# Mutating a helical minibinder against a YCII-related domain-containing protein

The binder covered a mostly helical patch on a eukaryotic YCII-related domain-containing protein. Along one stretch of this surface, glutamates flanked two serines, an arginine, a leucine and a valine. An isoleucine and an asparagine from farther along the chain lay beside them.

Target sequence, possibly a single domain of the protein: MIFSRQVALFSFDAGWCFGRLYSTKFINKRNFSSNLVGRKQFLLLAKDYKDAEAYSRRLSVREEHLEKAKLAKERGFIIAGGAILENPEPNVVSSGEGKMVGSLFIFEAENEEQIRKEIERDPYVINKVWEKYEISPFKMAIK

Starting binder, 64 residues long: NPPPPGSPEGRRQERIARQRRATNRALASLGIKLEAAGPDSREGQRIRAMMRPLRERLRALNAA

Modelled complex:
Amino acid sequence: MIFSRQVALFSFDAGWCFGRLYSTKFINKRNFSSNLVGRKQFLLLAKDYKDAEAYSRRLSVREEHLEKAKLAKERGFIIAGGAILENPEPNVVSSGEGKMVGSLFIFEAENEEQIRKEIERDPYVINKVWEKYEISPFKMAIK
Amino acid sequence: NPPPPGSPEGRRQERIARQRRATNRALASLGIKLEAAGPDSREGQRIRAMMRPLRERLRALNAA
């Protein structure tokens, strides 16, 4: 199954069904399921650097990071993700309320190498936001 | 093996580091405002436009 086709699918690719082709009459013959191609789930847990400038670096590139993550979610590579907080935002009684100190992502990929290749290009790696990260096999029990 | 702080190369690296920190702090401040405004809002679009040249500067500083 071709992940990307354009992420879409193919031995008889709308070889008949393309036109605007790409109209519903032809698309209904394509059945798409990434789960049947040996895709597995993985959990990434990342921890930020702790130097005085690390948080500024995180915030400086966060929009780029989120834009890349949203695209990855749209193509099914990221299932869920977010920031790990130093303190819960509501009802925090100490300074540093809401400060992000790491990240968590759930990926769906064929293997860990695909994830590492994506992560190497992440703004948080390039700009030294994440000091370290671990990738573990993951089984989603509830959504 | 960083160059000695008083050397010509040490002074150059210190200048680059100061400029990088200042650029990161400016982008961080704008990023906070962008999130509060909503990235797709009219105000968010203005903030994104202000951030663009700073991101180019940051890339140049990272390559130096």

On the binder's first helix, R21 and R25 met target E53, N24 hydrogen-bonded to target S60, and A28 and I32 rested against target L59. On its second helix, R48 and R55 formed salt bridges with target E63, R59 paired with target E64, and N62 hydrogen-bonded to target N127.

All structures and effects here came from computer predictions, and none was measured. Each mutant was made from the running best and compared with it.

## E56R

E56R left predicted binding about the same and was not kept. Neither side chain made a lasting target contact from this second-helix position, which probably explains why even a charge reversal mattered so little.

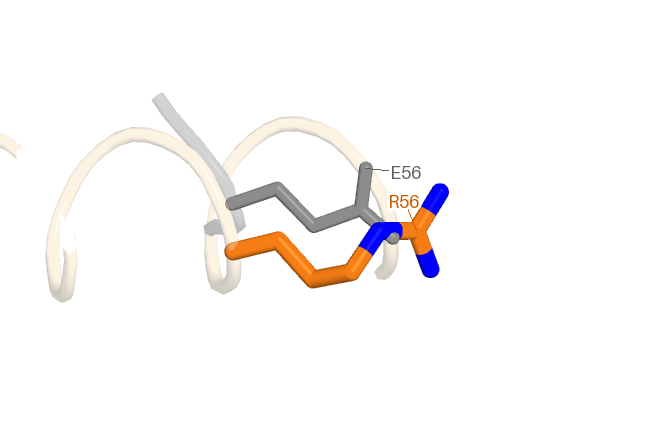
Binder mutation E56R, with the old side chain in gray and the new in orange; target residues, blue in close-ups, are too distant to appear here. Each close-up shows one of several predicted models, with close polar atoms joined by dashes; the text follows the consensus of the predictions, so the two can differ.

## G31A

G31A was predicted to improve binding and was carried forward. Glycine in the first helix had made no steady contact, whereas alanine rested against target L59, although binder L34 eased away from target E63. The added methyl group may have helped by covering hydrophobic surface, and alanine also generally stabilizes a helix better than glycine.

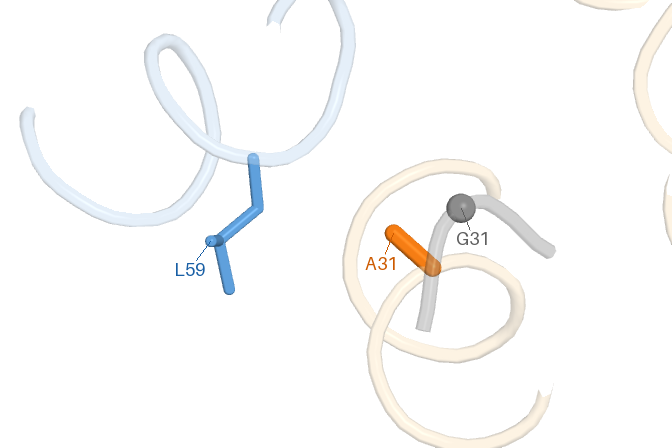
Binder mutation G31A beside target L59.

## R21K, A28V, L58M and R59K

The mutant carrying R21K, A28V, L58M and R59K was far less likely to bind, by the model, and was discarded. In the first helix, R21 had touched target E53, and A28 had fitted against target S56 and L59. In the second, L58 had grazed the target and R59 had paired with target E64. The mutant could not be placed reliably, so its contacts were unknown. Valine may have crowded the space alanine occupied, but no single mutation could be blamed.

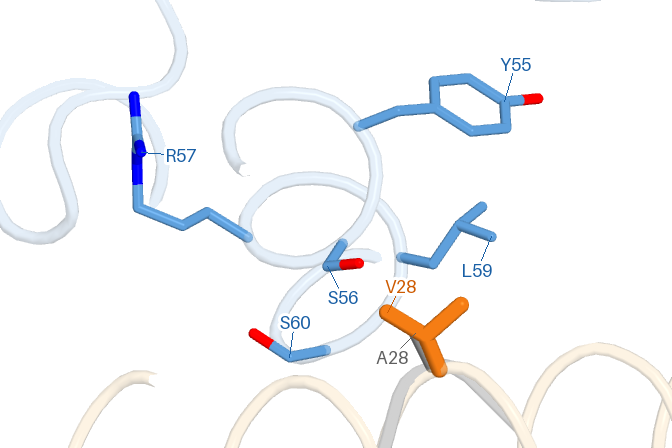
A28V, overlaid on the earlier design's pose, among target Y55, S56, R57, L59 and S60.

## N24E

N24E was computed to be strongly unfavorable. The first-helix asparagine had lain against target S56, R57 and S60 and hydrogen-bonded to S60. Glutamate still touched R57 and S60, but lost the hydrogen bond and formed no salt bridge with the arginine. A carboxylate held in an interface without a partner is costly to strip of water, which may explain the result.

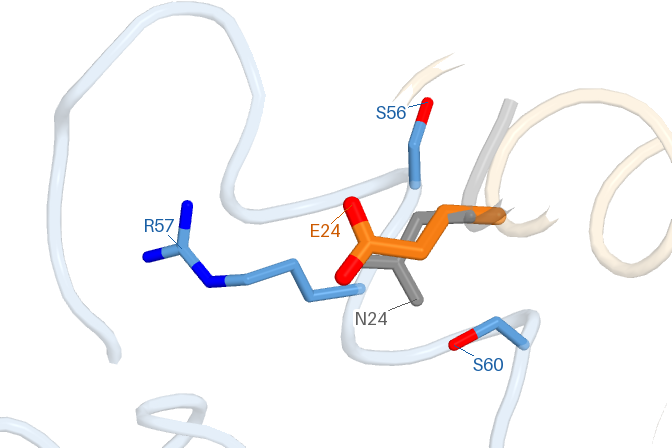
Binder mutation N24E with target S56, R57 and S60.

## N62E

A large impairment of binding was predicted for N62E. Near the end of the second helix, asparagine had hydrogen-bonded to target N127, while glutamate found no stable contact. An amide can both donate and accept hydrogen bonds, and a carboxylate can only accept, so the site may have needed a donor.

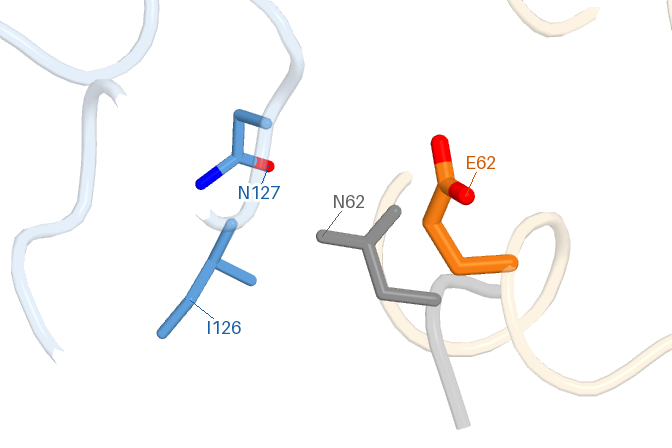
Binder mutation N62E near target I126 and N127.

## A28T, L34F, A36K and R59M

Together, A28T, L34F, A36K and R59M were computed to be highly unfavorable. Binder A28 had sat against target S56 and L59, binder L34 had only brushed target E63, and binder A36 had lacked a regular partner. No trustworthy bound arrangement emerged. Methionine could not replace the salt bridge from binder R59 to target E64, and threonine again put a branched side chain at position 28, but these possible costs could not be separated.

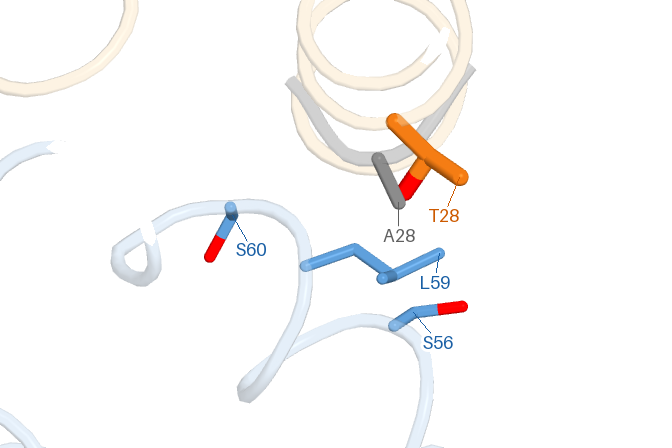
Binder mutation A28T with target S56, L59 and S60.

## N24F

By the model, N24F made the design much less likely to bind. Phenylalanine stayed against target R57 and S60 and reached target N127, but gave up asparagine's contact with S56 and its hydrogen bond to S60. A large nonpolar ring apparently made a poor substitute among these polar neighbors.

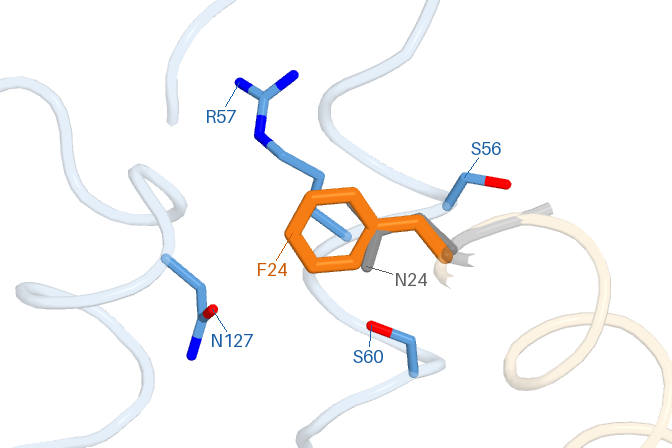
Binder mutation N24F among target S56, R57, S60 and N127.

## R25L

R25L was predicted to impair binding. The first-helix arginine had formed a salt bridge with target E53, whereas leucine merely skimmed target S56. Binder R21 took over the pairing with E53, but binder R55 lost its bridge to target E63. The neighboring arginine seemingly could not make up for these losses.

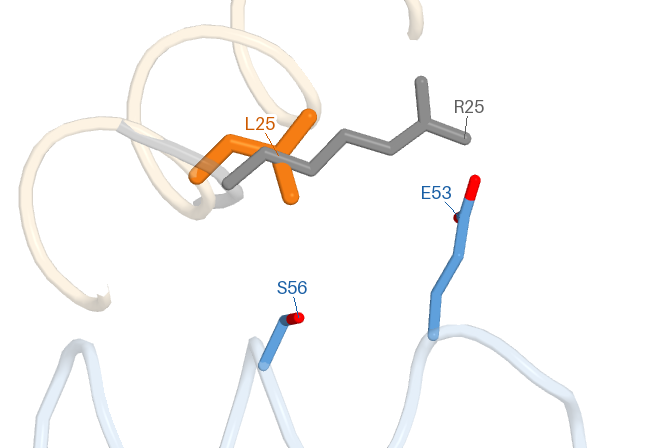
Binder mutation R25L with target E53 and S56.

## N62R

The N62R mutant was less likely to bind, by the model. Arginine preserved the hydrogen bond to target N127 and added packing against target I126 and N127, so the contacts did not explain the decline. The setback was smaller than with glutamate, consistent with some value in keeping that bond.

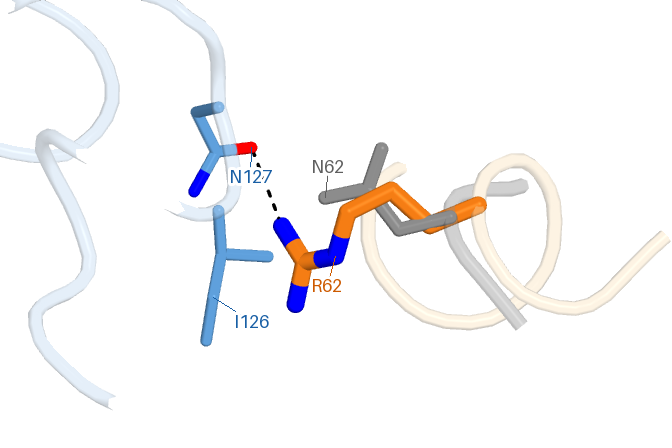
Binder mutation N62R beside target I126 and N127.

## R21N, R25N, L27Y and R55H

Combining R21N, R25N, L27Y and R55H was predicted to impair binding severely, leaving the G31A design as the running best. Binder R21 and R25 had engaged target E53, binder L27 had covered target S60, and binder R55 had paired with target E63. The new complex was too uncertain to interpret. Removing so much positive charge opposite an acidic surface was a plausible cause, though the bulkier tyrosine could also have contributed.

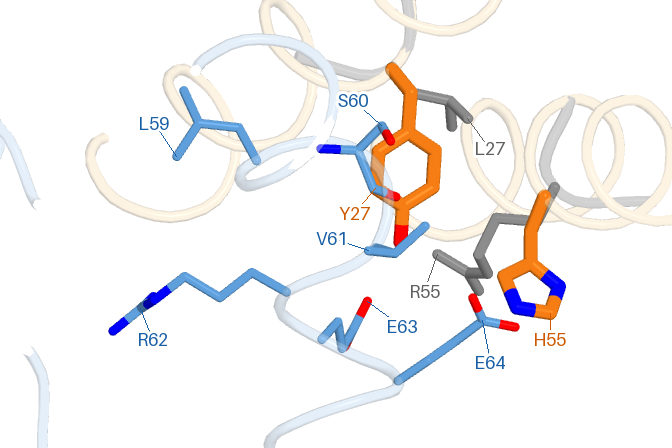
R55H and L27Y, overlaid on the earlier design's pose, with target residues L59 through E64.

## N24H

N24H was computed to be favorable and joined G31A in the running best. Like asparagine, histidine lay against target R57 and S60 and hydrogen-bonded to S60. It also reached target N127, while its packing on target S56 and that of binder A28 and A31 on target L59 fell away. Histidine seemed to combine the reach of phenylalanine's ring with the polar bond that both phenylalanine and glutamate had lost.

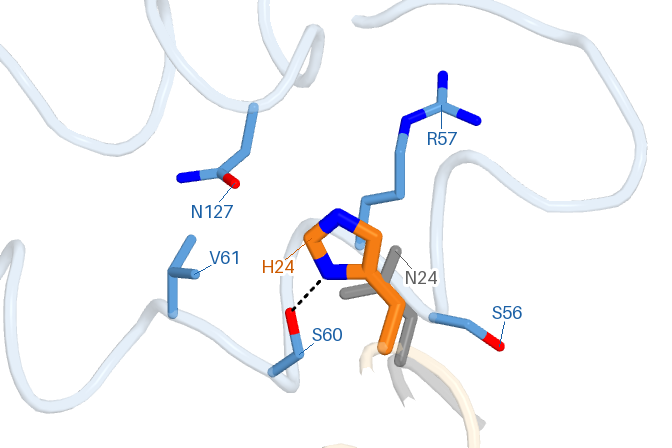
Binder mutation N24H among target S56, R57, S60, V61 and N127.

## R21A, R25N, R48N and L58M

With R21A, R25N, R48N and L58M, the design became far less likely to bind, by the model. Binder R21 and L58 had touched the target only lightly, but R25 and R48 had formed salt bridges with target E53 and E63, respectively. The mutant had no dependable placement on the target. Lost charge pairing was again a possible reason, although the share of each mutation remained unknown.

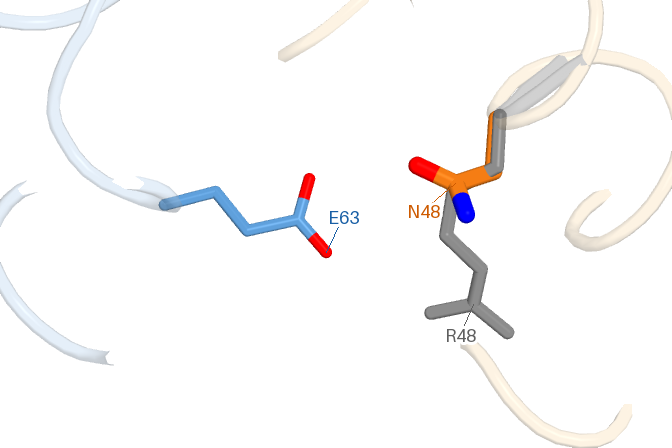
R48N, overlaid on the earlier design's pose, near target E63.

## R48E

R48E was computed to be roughly neutral, and the running best kept its arginine. The mutation replaced a second-helix salt bridge to target E63 with a negative charge close to that same glutamate. These contacts would have suggested a penalty, so this particular bridge probably contributed little.

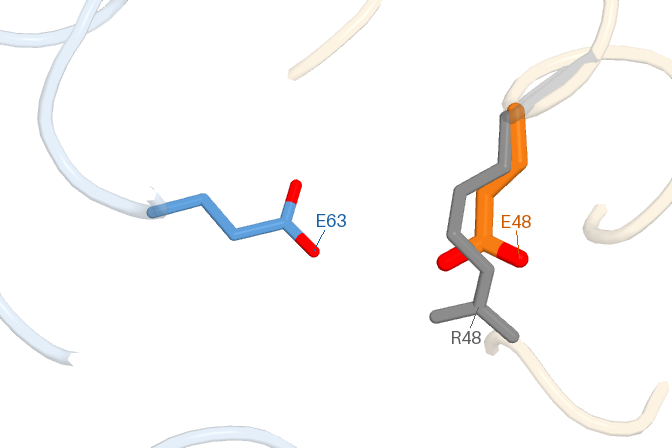
R48E near target E63, with the old binder overlaid on the new pose.

## H24S

Binding was predicted to be impaired by H24S. The short serine only grazed target S56, R57 and S60, losing histidine's hydrogen bond to S60 and its contact with target N127. Binder A28 and A31 settled back onto target L59, but that did not compensate. Polarity alone appeared insufficient here without the length and geometry to make the bond.

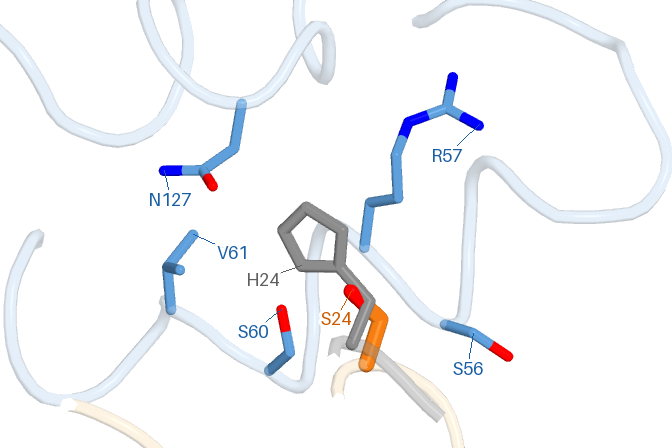
Binder mutation H24S with target S56, R57, S60, V61 and N127.

## S29P

S29P was computed to be very unfavorable. Neither residue had a persistent target contact, and the mutant even gained a salt bridge from binder E35 to target R62 and packing from binder N62 to target I126. The contacts thus offered no explanation. Proline lacks a backbone amide hydrogen and may have distorted the first helix next to A28.

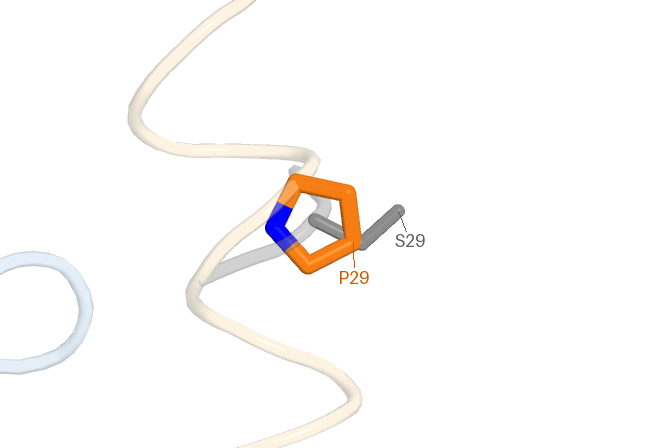
Binder mutation S29P, with no target residue near enough to be drawn.

## L58F

The model rated the L58F mutant much less likely to bind. From the second helix, leucine had lightly touched target V61 and N127, while phenylalanine yielded no credible complex. The rigid, larger ring may not have fitted, since a light contact does not guarantee spare room.

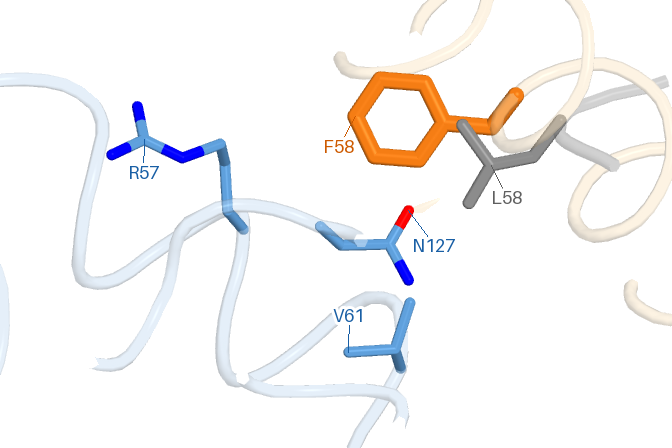
Binder mutation L58F with target R57, V61 and N127.

## G6S, T23V, H24L and A60F

As a group, G6S, T23V, H24L and A60F were predicted to impair binding greatly. Binder G6 in a loop, T23 in the first helix and A60 in the second had made no consistent target contacts, and the mutant's binding position was unresolved. Leucine could not reproduce histidine's hydrogen bond to target S60, making it a reasonable suspect, but it was never tested alone.

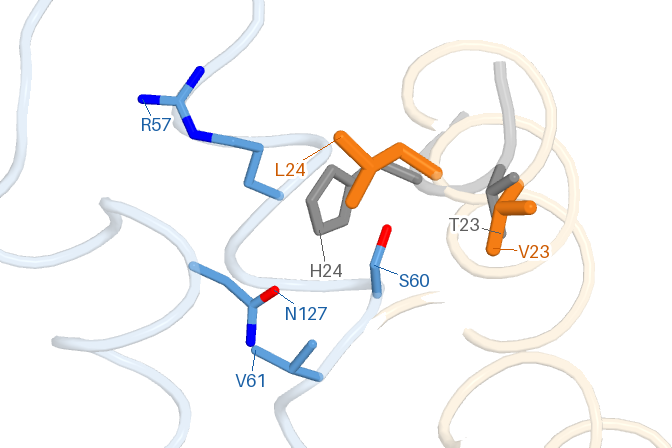
Binder mutations H24L and T23V with target R57, S60, V61 and N127.

## R20K, A22P, L34R and R55K

The combination of R20K, A22P, L34R and R55K was predicted to improve binding and became the running best. In the first helix, K20 brushed target I126 and N127 where arginine had held no steady contact, and position 22 remained without a target partner. Binder R34 turned leucine's glancing contact with target E63 into a salt bridge.

In the second helix, R55 had engaged target E63, whereas K55 bridged both E63 and E64 and lay against E64. Binder A28 also regained target L59, and binder N62 gained packing on target I126. Better pairing with the glutamates was a plausible explanation, but no mutation was isolated, and the proline may simply have been tolerated.

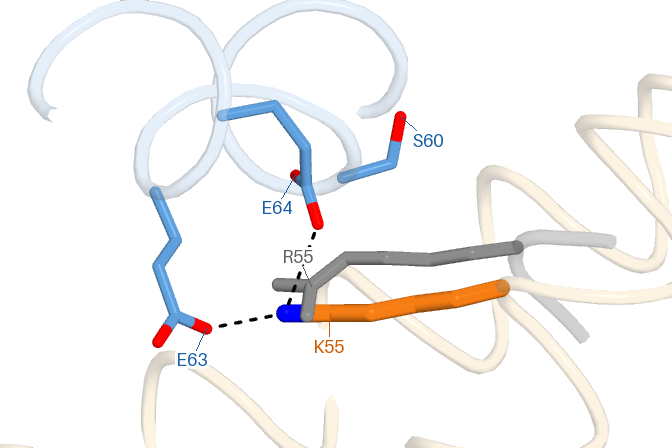
Binder mutation R55K with target S60, E63 and E64.

## The design with R20K, A22P, N24H, G31A, L34R and R55K

The best design overall carried these six mutations. By the model, it was far more likely to bind than the starting design, and its interface was predicted with confidence.

Final sequence: NPPPPGSPEGRRQERIARQKRPTHRALASLAIKREAAGPDSREGQRIRAMMRPLKERLRALNAA

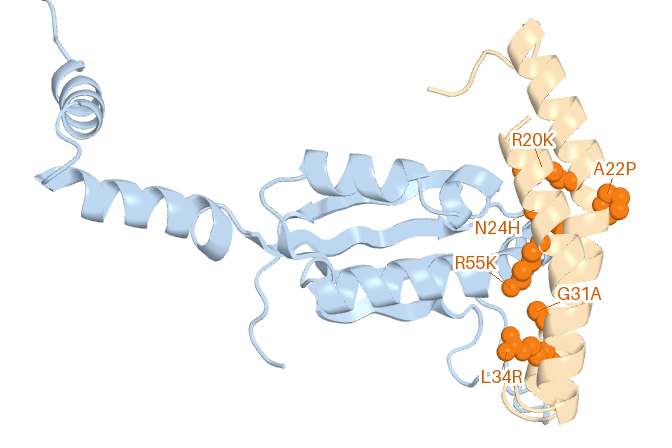
The whole final complex, with the target in pale blue, the binder in pale orange and side chains that differ from the start as orange spheres.

## What the predictions favored on this target

At binder position 24, the predictions favored histidine, which hydrogen-bonded to target S60 while reaching R57 and N127. Asparagine came next, and glutamate, phenylalanine and serine all lost that bond. Around target S56, L59 and S60, the best design used nonpolar L27, A28 and I32, with alanine preferred over glycine at nearby position 31. At binder position 62, asparagine suited target N127 better than either charged replacement.

The target's glutamates were best matched by positive side chains: binder R25 opposite E53, and R34 and K55 at the E63 and E64 patch, the latter two supported only as part of a group. The charge at binder position 48 mattered little.

The predictions argued against stripping away the positive charge facing target E53, placing phenylalanine at binder position 58, or putting proline at position 29. Branched replacements for binder A28 also deserved caution, although they appeared only alongside other mutations.